Antibody recognition of an acyl carrier protein

The target is an acyl carrier protein from Lentisphaerota: MTREEIMEAVNATFVEMLEVPREELSPEKEIFKDLGLDSLDMVDLMIGLQRRFGVSLRQNEEIRKIVTLGDVYDFFVKMEAKMREQGIDTSKGLGAAAQEMEKKTESPGNPPDNPA

The starting antibody Fv, numbered sequentially along its heavy (H:) and light (L:) chains, is: VH: QVQLQQSDAELVKPGASVKISCKASGYTFTRKWMHWAKQKPEQGLEWIGYISPRDGSTKYNEKFKGKATLTADKSSSTAYMQLNSLTSEDSAVYFCKRRTWDHWGQGTTLTVSS VL: DIQMTQSPASLSVSVGETVTITCRASENIDFALAWYQQKQGKSPQLLVYAADILEDGVPSRFSGSGSGTQYSLKINSLQSEDFGSYYCQHAYVLPWTFGGGTRLEIK

Folding the sequences together gives this model.
Amino acid sequence: MTREEIMEAVNATFVEMLEVPREELSPEKEIFKDLGLDSLDMVDLMIGLQRRFGVSLRQNEEIRKIVTLGDVYDFFVKMEAKMREQGIDTSKGLGAAAQEMEKKTESPGNPPDNPA
Amino acid sequence: QVQLQQSDAELVKPGASVKISCKASGYTFTRKWMHWAKQKPEQGLEWIGYISPRDGSTKYNEKFKGKATLTADKSSSTAYMQLNSLTSEDSAVYFCKRRTWDHWGQGTTLTVSS
Amino acid sequence: DIQMTQSPASLSVSVGETVTITCRASENIDFALAWYQQKQGKSPQLLVYAADILEDGVPSRFSGSGSGTQYSLKINSLQSEDFGSYYCQHAYVLPWTFGGGTRLEIK
């Protein structure tokens, strides 16, 4: 996935899950302060992002460092870049790539659980 | 403080229609989905659908398509649910609810009786 | 649609006892689960969201747990104000569905 594709997917999640107007989405916006979201909204957002990207976010410590919309973009761009460094194809989405990465680290078989 | 103030209880005859209102205050009405739920006495809750107060778009539980129609008025910060072709099975308490987790209206009791 | 199976349907217990209410989802809901308390004649009130996060102002004797398809609400040292009905709800995908409820009565 390209950075532009990742940004589009993230923006779509904010609009669809949280009713945030598309025109208010820019990288410098702070999620709580500028977009007017709270901790309950963050749970909705996390559910939406996990479903859209097909990845598990609940146990990821880097999520706690996210403050801005740009931080969300950078988080997924970094995740995609790590998969490409390991020779994994991300063109079909991050969920498919994450499953392929688990097969490589698993063989012979010790999976972290990764919902698709 | 967020408040969702619903219209008063209704007593109606079978075959009629009713329009239940939900007036929002304490937040930006156009920035949160408005959901509706049905609760029959001694039974669980059912999700009916939602509306975007911003652009009027809706989504319905298939069970309630044709029964419920959701609308919203930005100028009054009020969401509406119309229920059509009422039968005794529509007798219930109806709630508006902003977003997934919290802030329920106080409920509107609908009694459909001949 | 994801079905939520809540048990038990009712409980008769004494003040000071510990109660566990369970919800099973027909599919993985990945912690997208809320617990509500409802007093007779009142609207539901959020107790727990995201399976295990306590809403502000809810007493610490309430706790949520679970993962995948199996979730629980635990109430330690029941107080007289805890009697009423309890519901789970998944928020994983639309349509949202609710458990059938648990009526908690004083013995």

All structures and binding effects described here are computed predictions, not measurements.

The starting design is the first reference, and H:W33D + H:R99G changes two of its heavy-chain loops. H:W33 lies against target residues E16 and E19 (target residues carry no prefix) and hydrogen-bonds to the E16 backbone. H:R99 forms salt bridges with D38 and D41 and touches L40. The variant is predicted to associate far less readily. It has no reliable modelled placement, so neither replacement can be singled out.

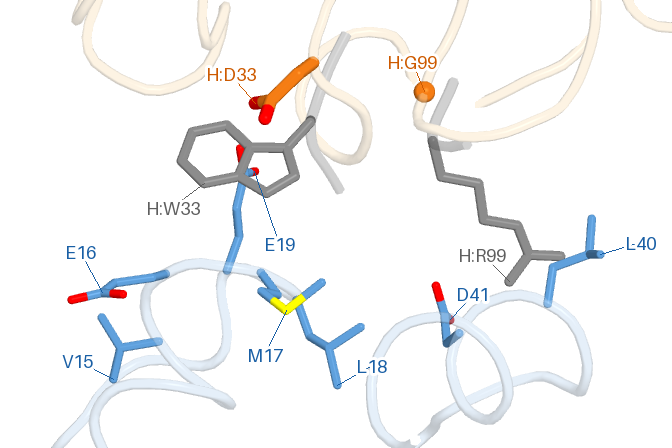
H:W33D + H:R99G near E16, E19, L40 and D41, with old side chains gray, new ones orange and target residues blue. Here and below, any dashes link polar atoms that lie close in one sampled model; some don't hold up in repeat predictions, and the text doesn't count them.

L:F31W enlarges a CDR-L1 ring that rests on R58. Applied to the reference, it is predicted to be neutral for binding. Tryptophan rests on the same arginine and finds no further partner.

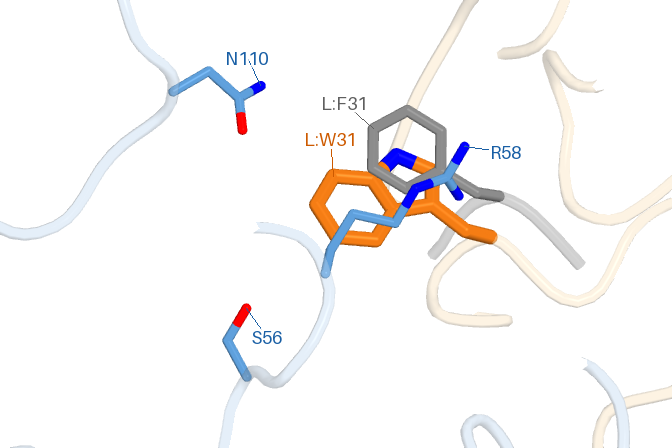
L:F31W beside S56, R58 and N110.

H:W33A removes the CDR-H1 indole from E16 and E19. The variant is expected to bind better and becomes the reference. Alanine only grazes E19, the backbone hydrogen bond is gone, and H:T100 no longer packs against D44. Lost contacts do not explain a gain, though a bulky ring may be costly beside carboxylates that prefer water.

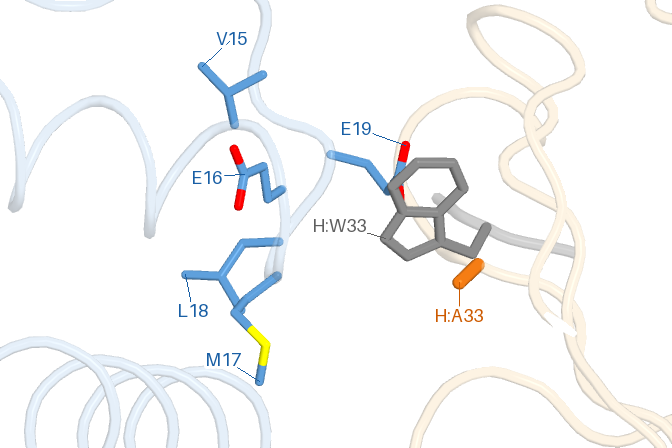
H:W33A beside the target segment V15 to E19.

H:A33K + L:A51V replaces that alanine near E19 and another in CDR-L2 that has no persistent contact. Relative to the reference, predicted binding improves, and both replacements are carried forward. H:K33 lies along E19, forms a salt bridge with it and hydrogen-bonds to the backbone of E16 and M17. L:V51 just reaches R58, while H:R54 gains packing against E19 and L:F31 against V43 and M46. A flexible cation plausibly suits this acidic helix end, but the two contributions are not separated.

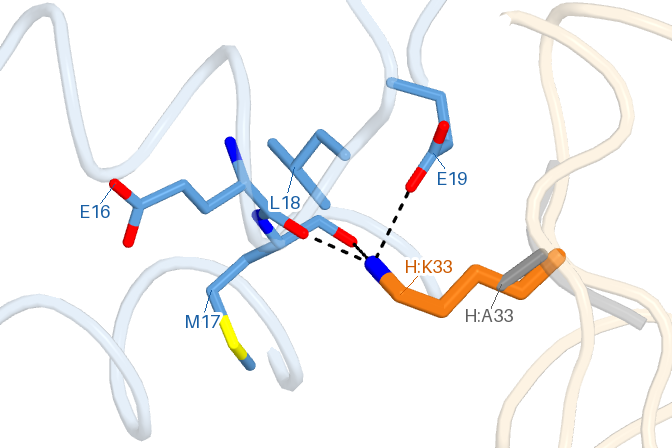
H:A33K beside E16, M17, L18 and E19.

H:K32Y + L:F31E replaces a CDR-H1 lysine paired with D41 and the phenylalanine that now covers V43, M46, I47, Q50 and R58. The pair reduces predicted affinity. Tyrosine touches and hydrogen-bonds to D41 but lacks the charge. Glutamate makes a salt bridge with R58 but abandons the nonpolar helix face. The new ion pair apparently fails to repay these combined losses.

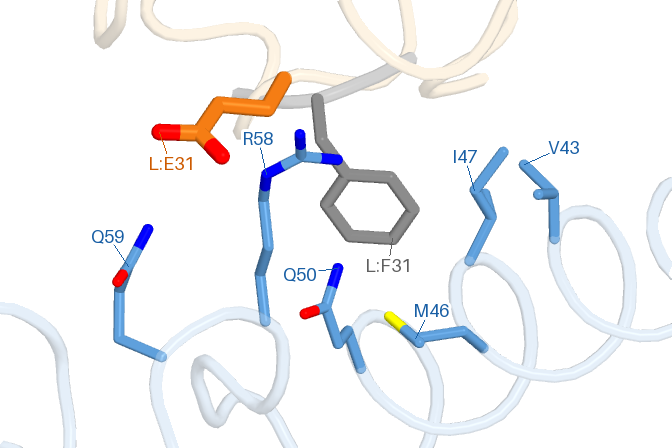
L:F31E with V43, M46, I47, Q50 and R58.

H:W101F + L:V51Q alters the CDR-H3 tryptophan, which contacts L40, V43, D44 and I47 and hydrogen-bonds to D44, along with the valine near R58. The variant is modelled to associate less readily than the reference. Glutamine gains a hydrogen bond to R58, but phenylalanine retains only V43 and I47. The indole's breadth and hydrogen-bond donor are probably missed, although neither replacement is tested alone.

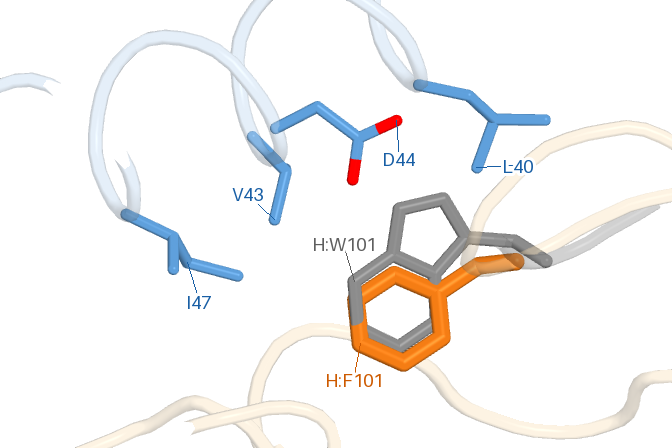
H:W101F with L40, V43, D44 and I47.

L:Y92L replaces a CDR-L3 tyrosine that brushes I47 and R51. Its computed effect on binding is neutral, and the reference stands. Leucine makes the same marginal contacts, suggesting that the ring contributes little.

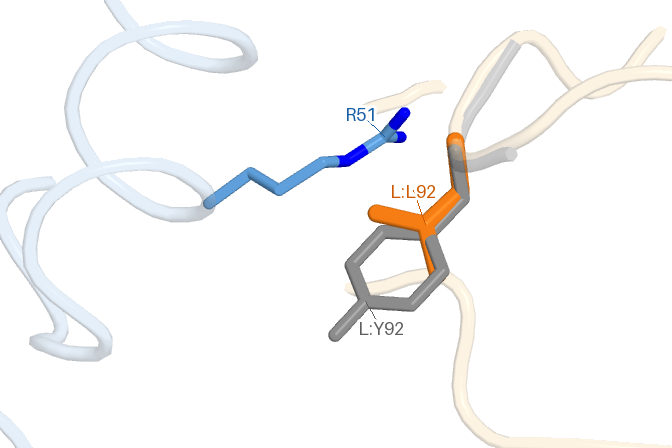
L:Y92L beside R51.

H:K33A + H:R99G removes the lysine that engages E16, M17 and E19 and the CDR-H3 arginine that engages D38, L40 and D41. The variant is expected to bind far worse. Alanine scarcely reaches E19, and glycine makes no lasting contact. Losing salt bridges at two acidic sites together is the likely cause.

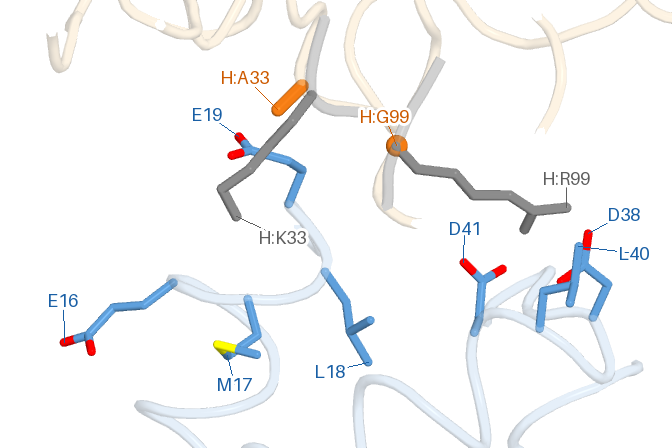
H:K33A + H:R99G with E16, M17, E19, D38, L40 and D41.

H:K32R + H:R99S changes both partners of D41, the second of which also contacts D38 and L40. Relative to the reference, predicted binding is worse. H:R32 keeps the D41 salt bridge and adds a hydrogen bond to the G36 backbone, but serine does not engage the target. A longer cation nearby seems unable to stand in for H:R99.

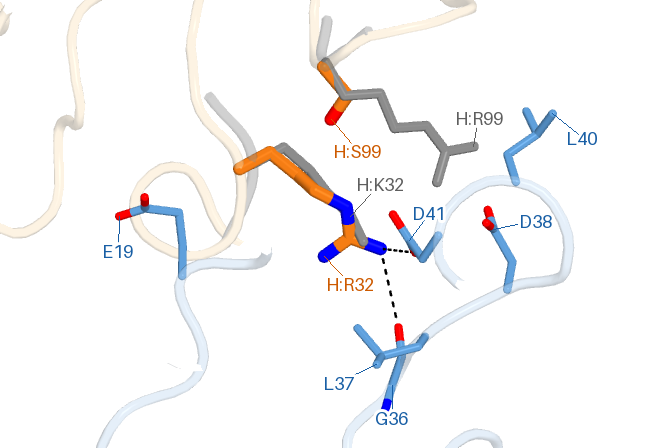
H:K32R + H:R99S with G36, D38, L40 and D41.

L:I53L changes a CDR-L2 residue with no regular target contact. The replacement leaves predicted affinity about the same and is not retained. Leucine also stays clear of the target, and a new salt bridge between L:D30 and R58 brings no evident benefit.

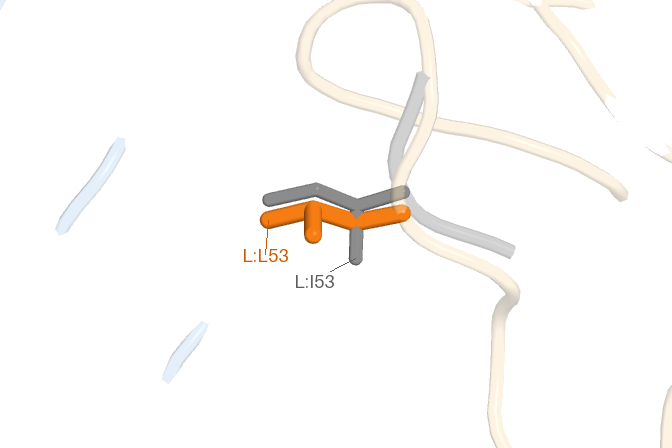
L:I53L, with no target residue close enough to draw.

L:A91G removes a CDR-L3 methyl group that lightly touches I47. The variant is predicted to associate about as readily as the reference. Glycine remains at the fringe of I47, and H:W101 loses its packing there, a loss that appears tolerable.

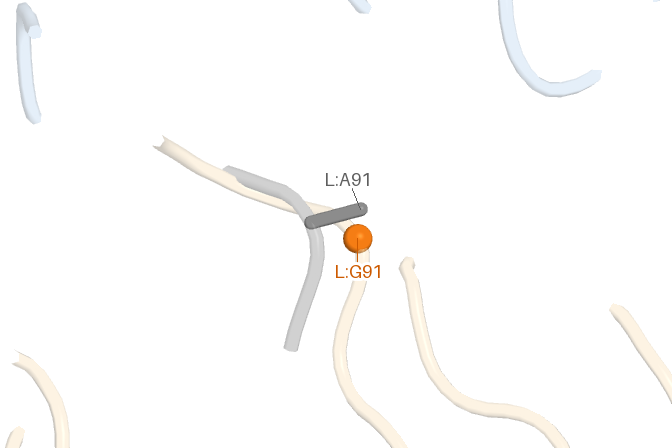
L:A91G, with no target residue in drawing range.

H:S57D adds a charge at a CDR-H2 position that does not steadily touch the target. Applied to the reference, it is computed to be neutral for binding. Aspartate finds no partner either. The hydrogen bond from H:K33 to M17 and the packing of H:R54 against E19 both lapse, so neither seems essential.

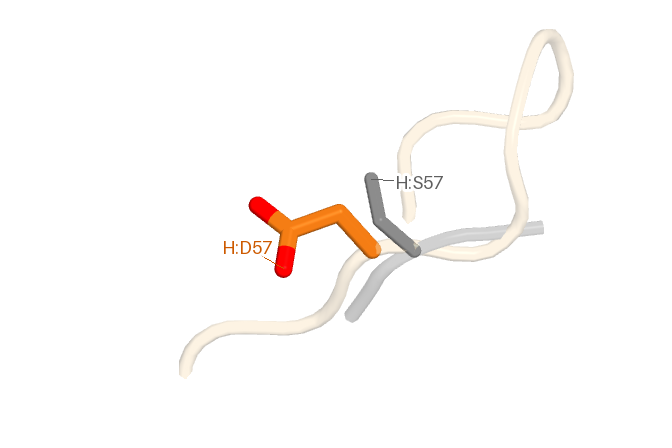
H:S57D, with no target residue near enough to show.

L:Y92D puts an acid in place of the tyrosine bordering I47 and R51. The variant is expected to bind about equally well, and tyrosine stays. Aspartate does form a salt bridge with R51, but at the rim of an interface such a pair may only repay the hydration it displaces.

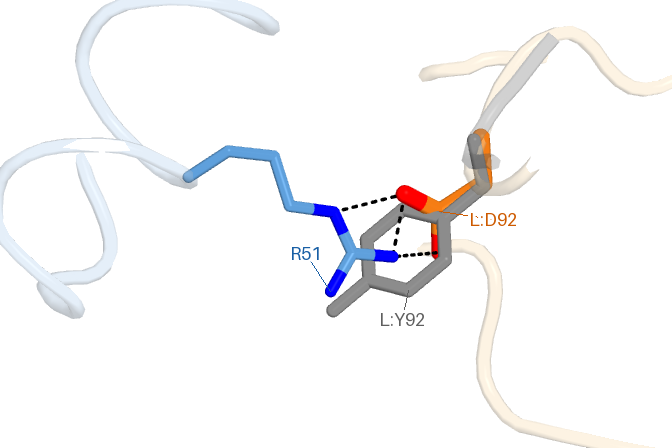
L:Y92D beside R51.

H:T30R + H:D102M replaces a CDR-H1 threonine that grazes E19 and a CDR-H3 aspartate that lies against L40. Relative to the reference, predicted binding is far worse. Arginine only skims E19 and P21, and methionine still meets L40, so the contacts do not explain so large a drop. The aspartate might help shape its loop, but either replacement could be responsible.

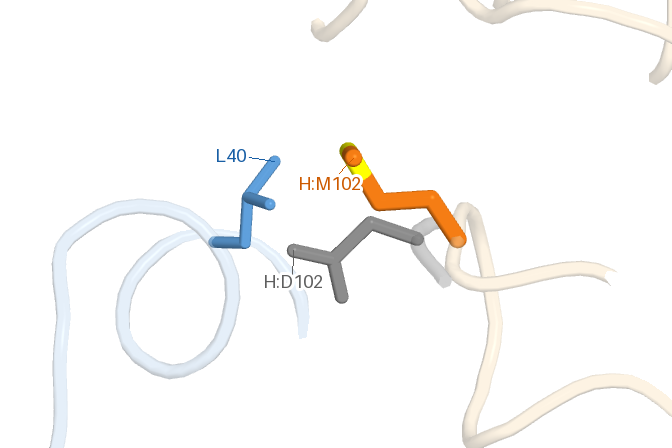
H:D102M beside L40.

L:Y49W enlarges a framework tyrosine that hydrogen-bonds to S39 and rests on L40 and V43. The replacement sharply reduces predicted affinity. Tryptophan touches all three residues but loses the hydrogen bond. Packing of H:W101 against I47 and of H:R54 against E19 also disappears, but each of those losses occurs in a neutral variant too. The missing hydroxyl or the added bulk is therefore the likelier cause.

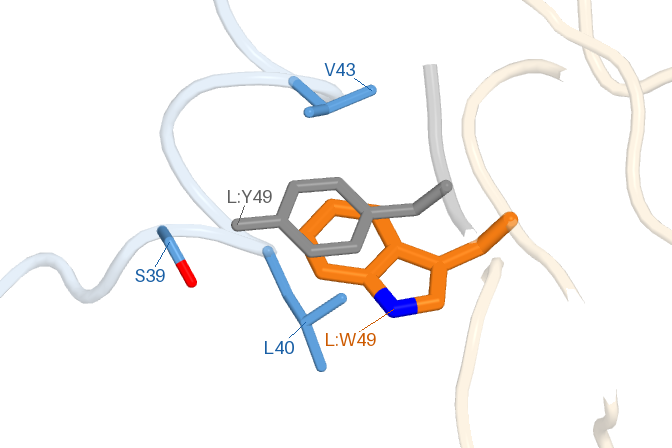
L:Y49W with S39, L40 and V43.

L:Y92F removes the hydroxyl from the tyrosine at the edge of I47 and R51. The variant is modelled to associate about as readily as the reference. Its contacts remain slight, and the similar results for leucine, aspartate and phenylalanine point to a permissive position.

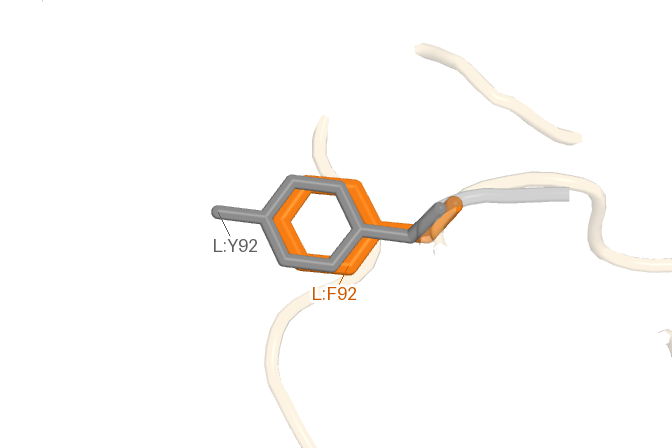
L:Y92F, with no target residue close enough to appear.

H:K33I + L:D52E replaces the lysine bonded to E16, M17 and E19 and a CDR-L2 aspartate paired with R58. Applied to the reference, the pair is predicted to disfavor binding. Isoleucine lies against M17 and E19 without polar bonds, and glutamate loses R58 despite keeping the charge. Either missing salt bridge could account for the result.

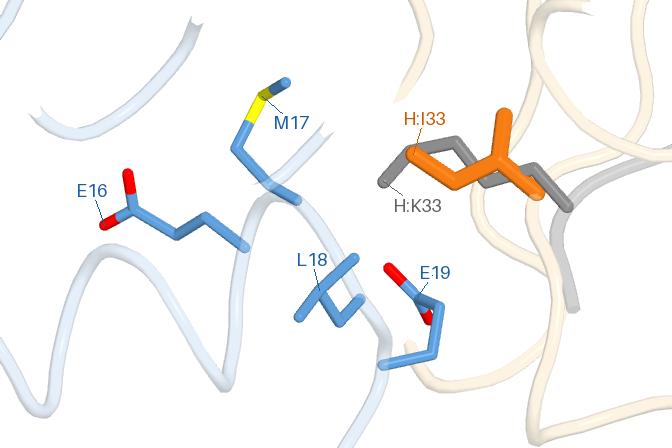
H:K33I beside E16, M17, L18 and E19.

H:K33Y changes only that lysine, with its E19 salt bridge and backbone hydrogen bonds to E16 and M17. The variant is expected to bind worse. Tyrosine covers all three residues and keeps the bond to E16, but gives up the salt bridge and the bond to M17. Like the original tryptophan, it suggests that aromatic packing is worth less here than a complementary charge.

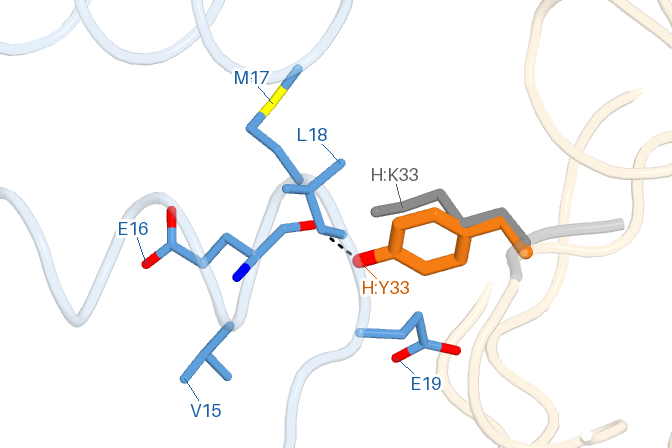
H:K33Y beside the target segment V15 to E19.

The best design overall carries H:W33K + L:A51V relative to the start. Its interface is modelled with confidence, and it is predicted to bind far better than the starting Fv.

Its sequence is: VH: QVQLQQSDAELVKPGASVKISCKASGYTFTRKKMHWAKQKPEQGLEWIGYISPRDGSTKYNEKFKGKATLTADKSSSTAYMQLNSLTSEDSAVYFCKRRTWDHWGQGTTLTVSS VL: DIQMTQSPASLSVSVGETVTITCRASENIDFALAWYQQKQGKSPQLLVYAVDILEDGVPSRFSGSGSGTQYSLKINSLQSEDFGSYYCQHAYVLPWTFGGGTRLEIK

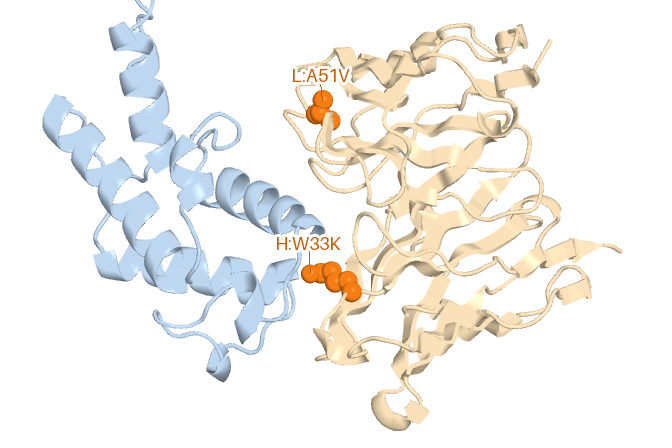
The final complex, with the target pale blue, the binder pale orange and the side chains of H:W33K + L:A51V as orange spheres.

The predictions favor a binder that brings positive charge to the target's acidic sites and well-fitted aromatic rings to its nonpolar helix face. Lysine at H:33 meets E19 and the adjacent backbone, alongside H:R54, while H:R31 pairs with E24. H:R99 engages D38 and D41, with H:K32 sharing D41. Every variant lacking H:R99 fares worse, although each carries a second replacement. The face formed by L40, V43, M46 and I47 is best served by H:W101, L:F31 and L:Y49, with the tryptophan also hydrogen-bonding to D44 and the tyrosine to S39. At the edge, the short acid L:D52 pairs with R58.

The predictions argue against an aromatic ring at H:33, tryptophan at L:49 and removal of the heavy-chain cations. Paired replacements also counsel caution about shrinking H:W101, making L:31 acidic, lengthening L:D52 or changing H:T30 and H:D102 together. H:57, L:53, L:91 and L:92 tolerate the replacements tried but offer no predicted gain, even when a new salt bridge forms.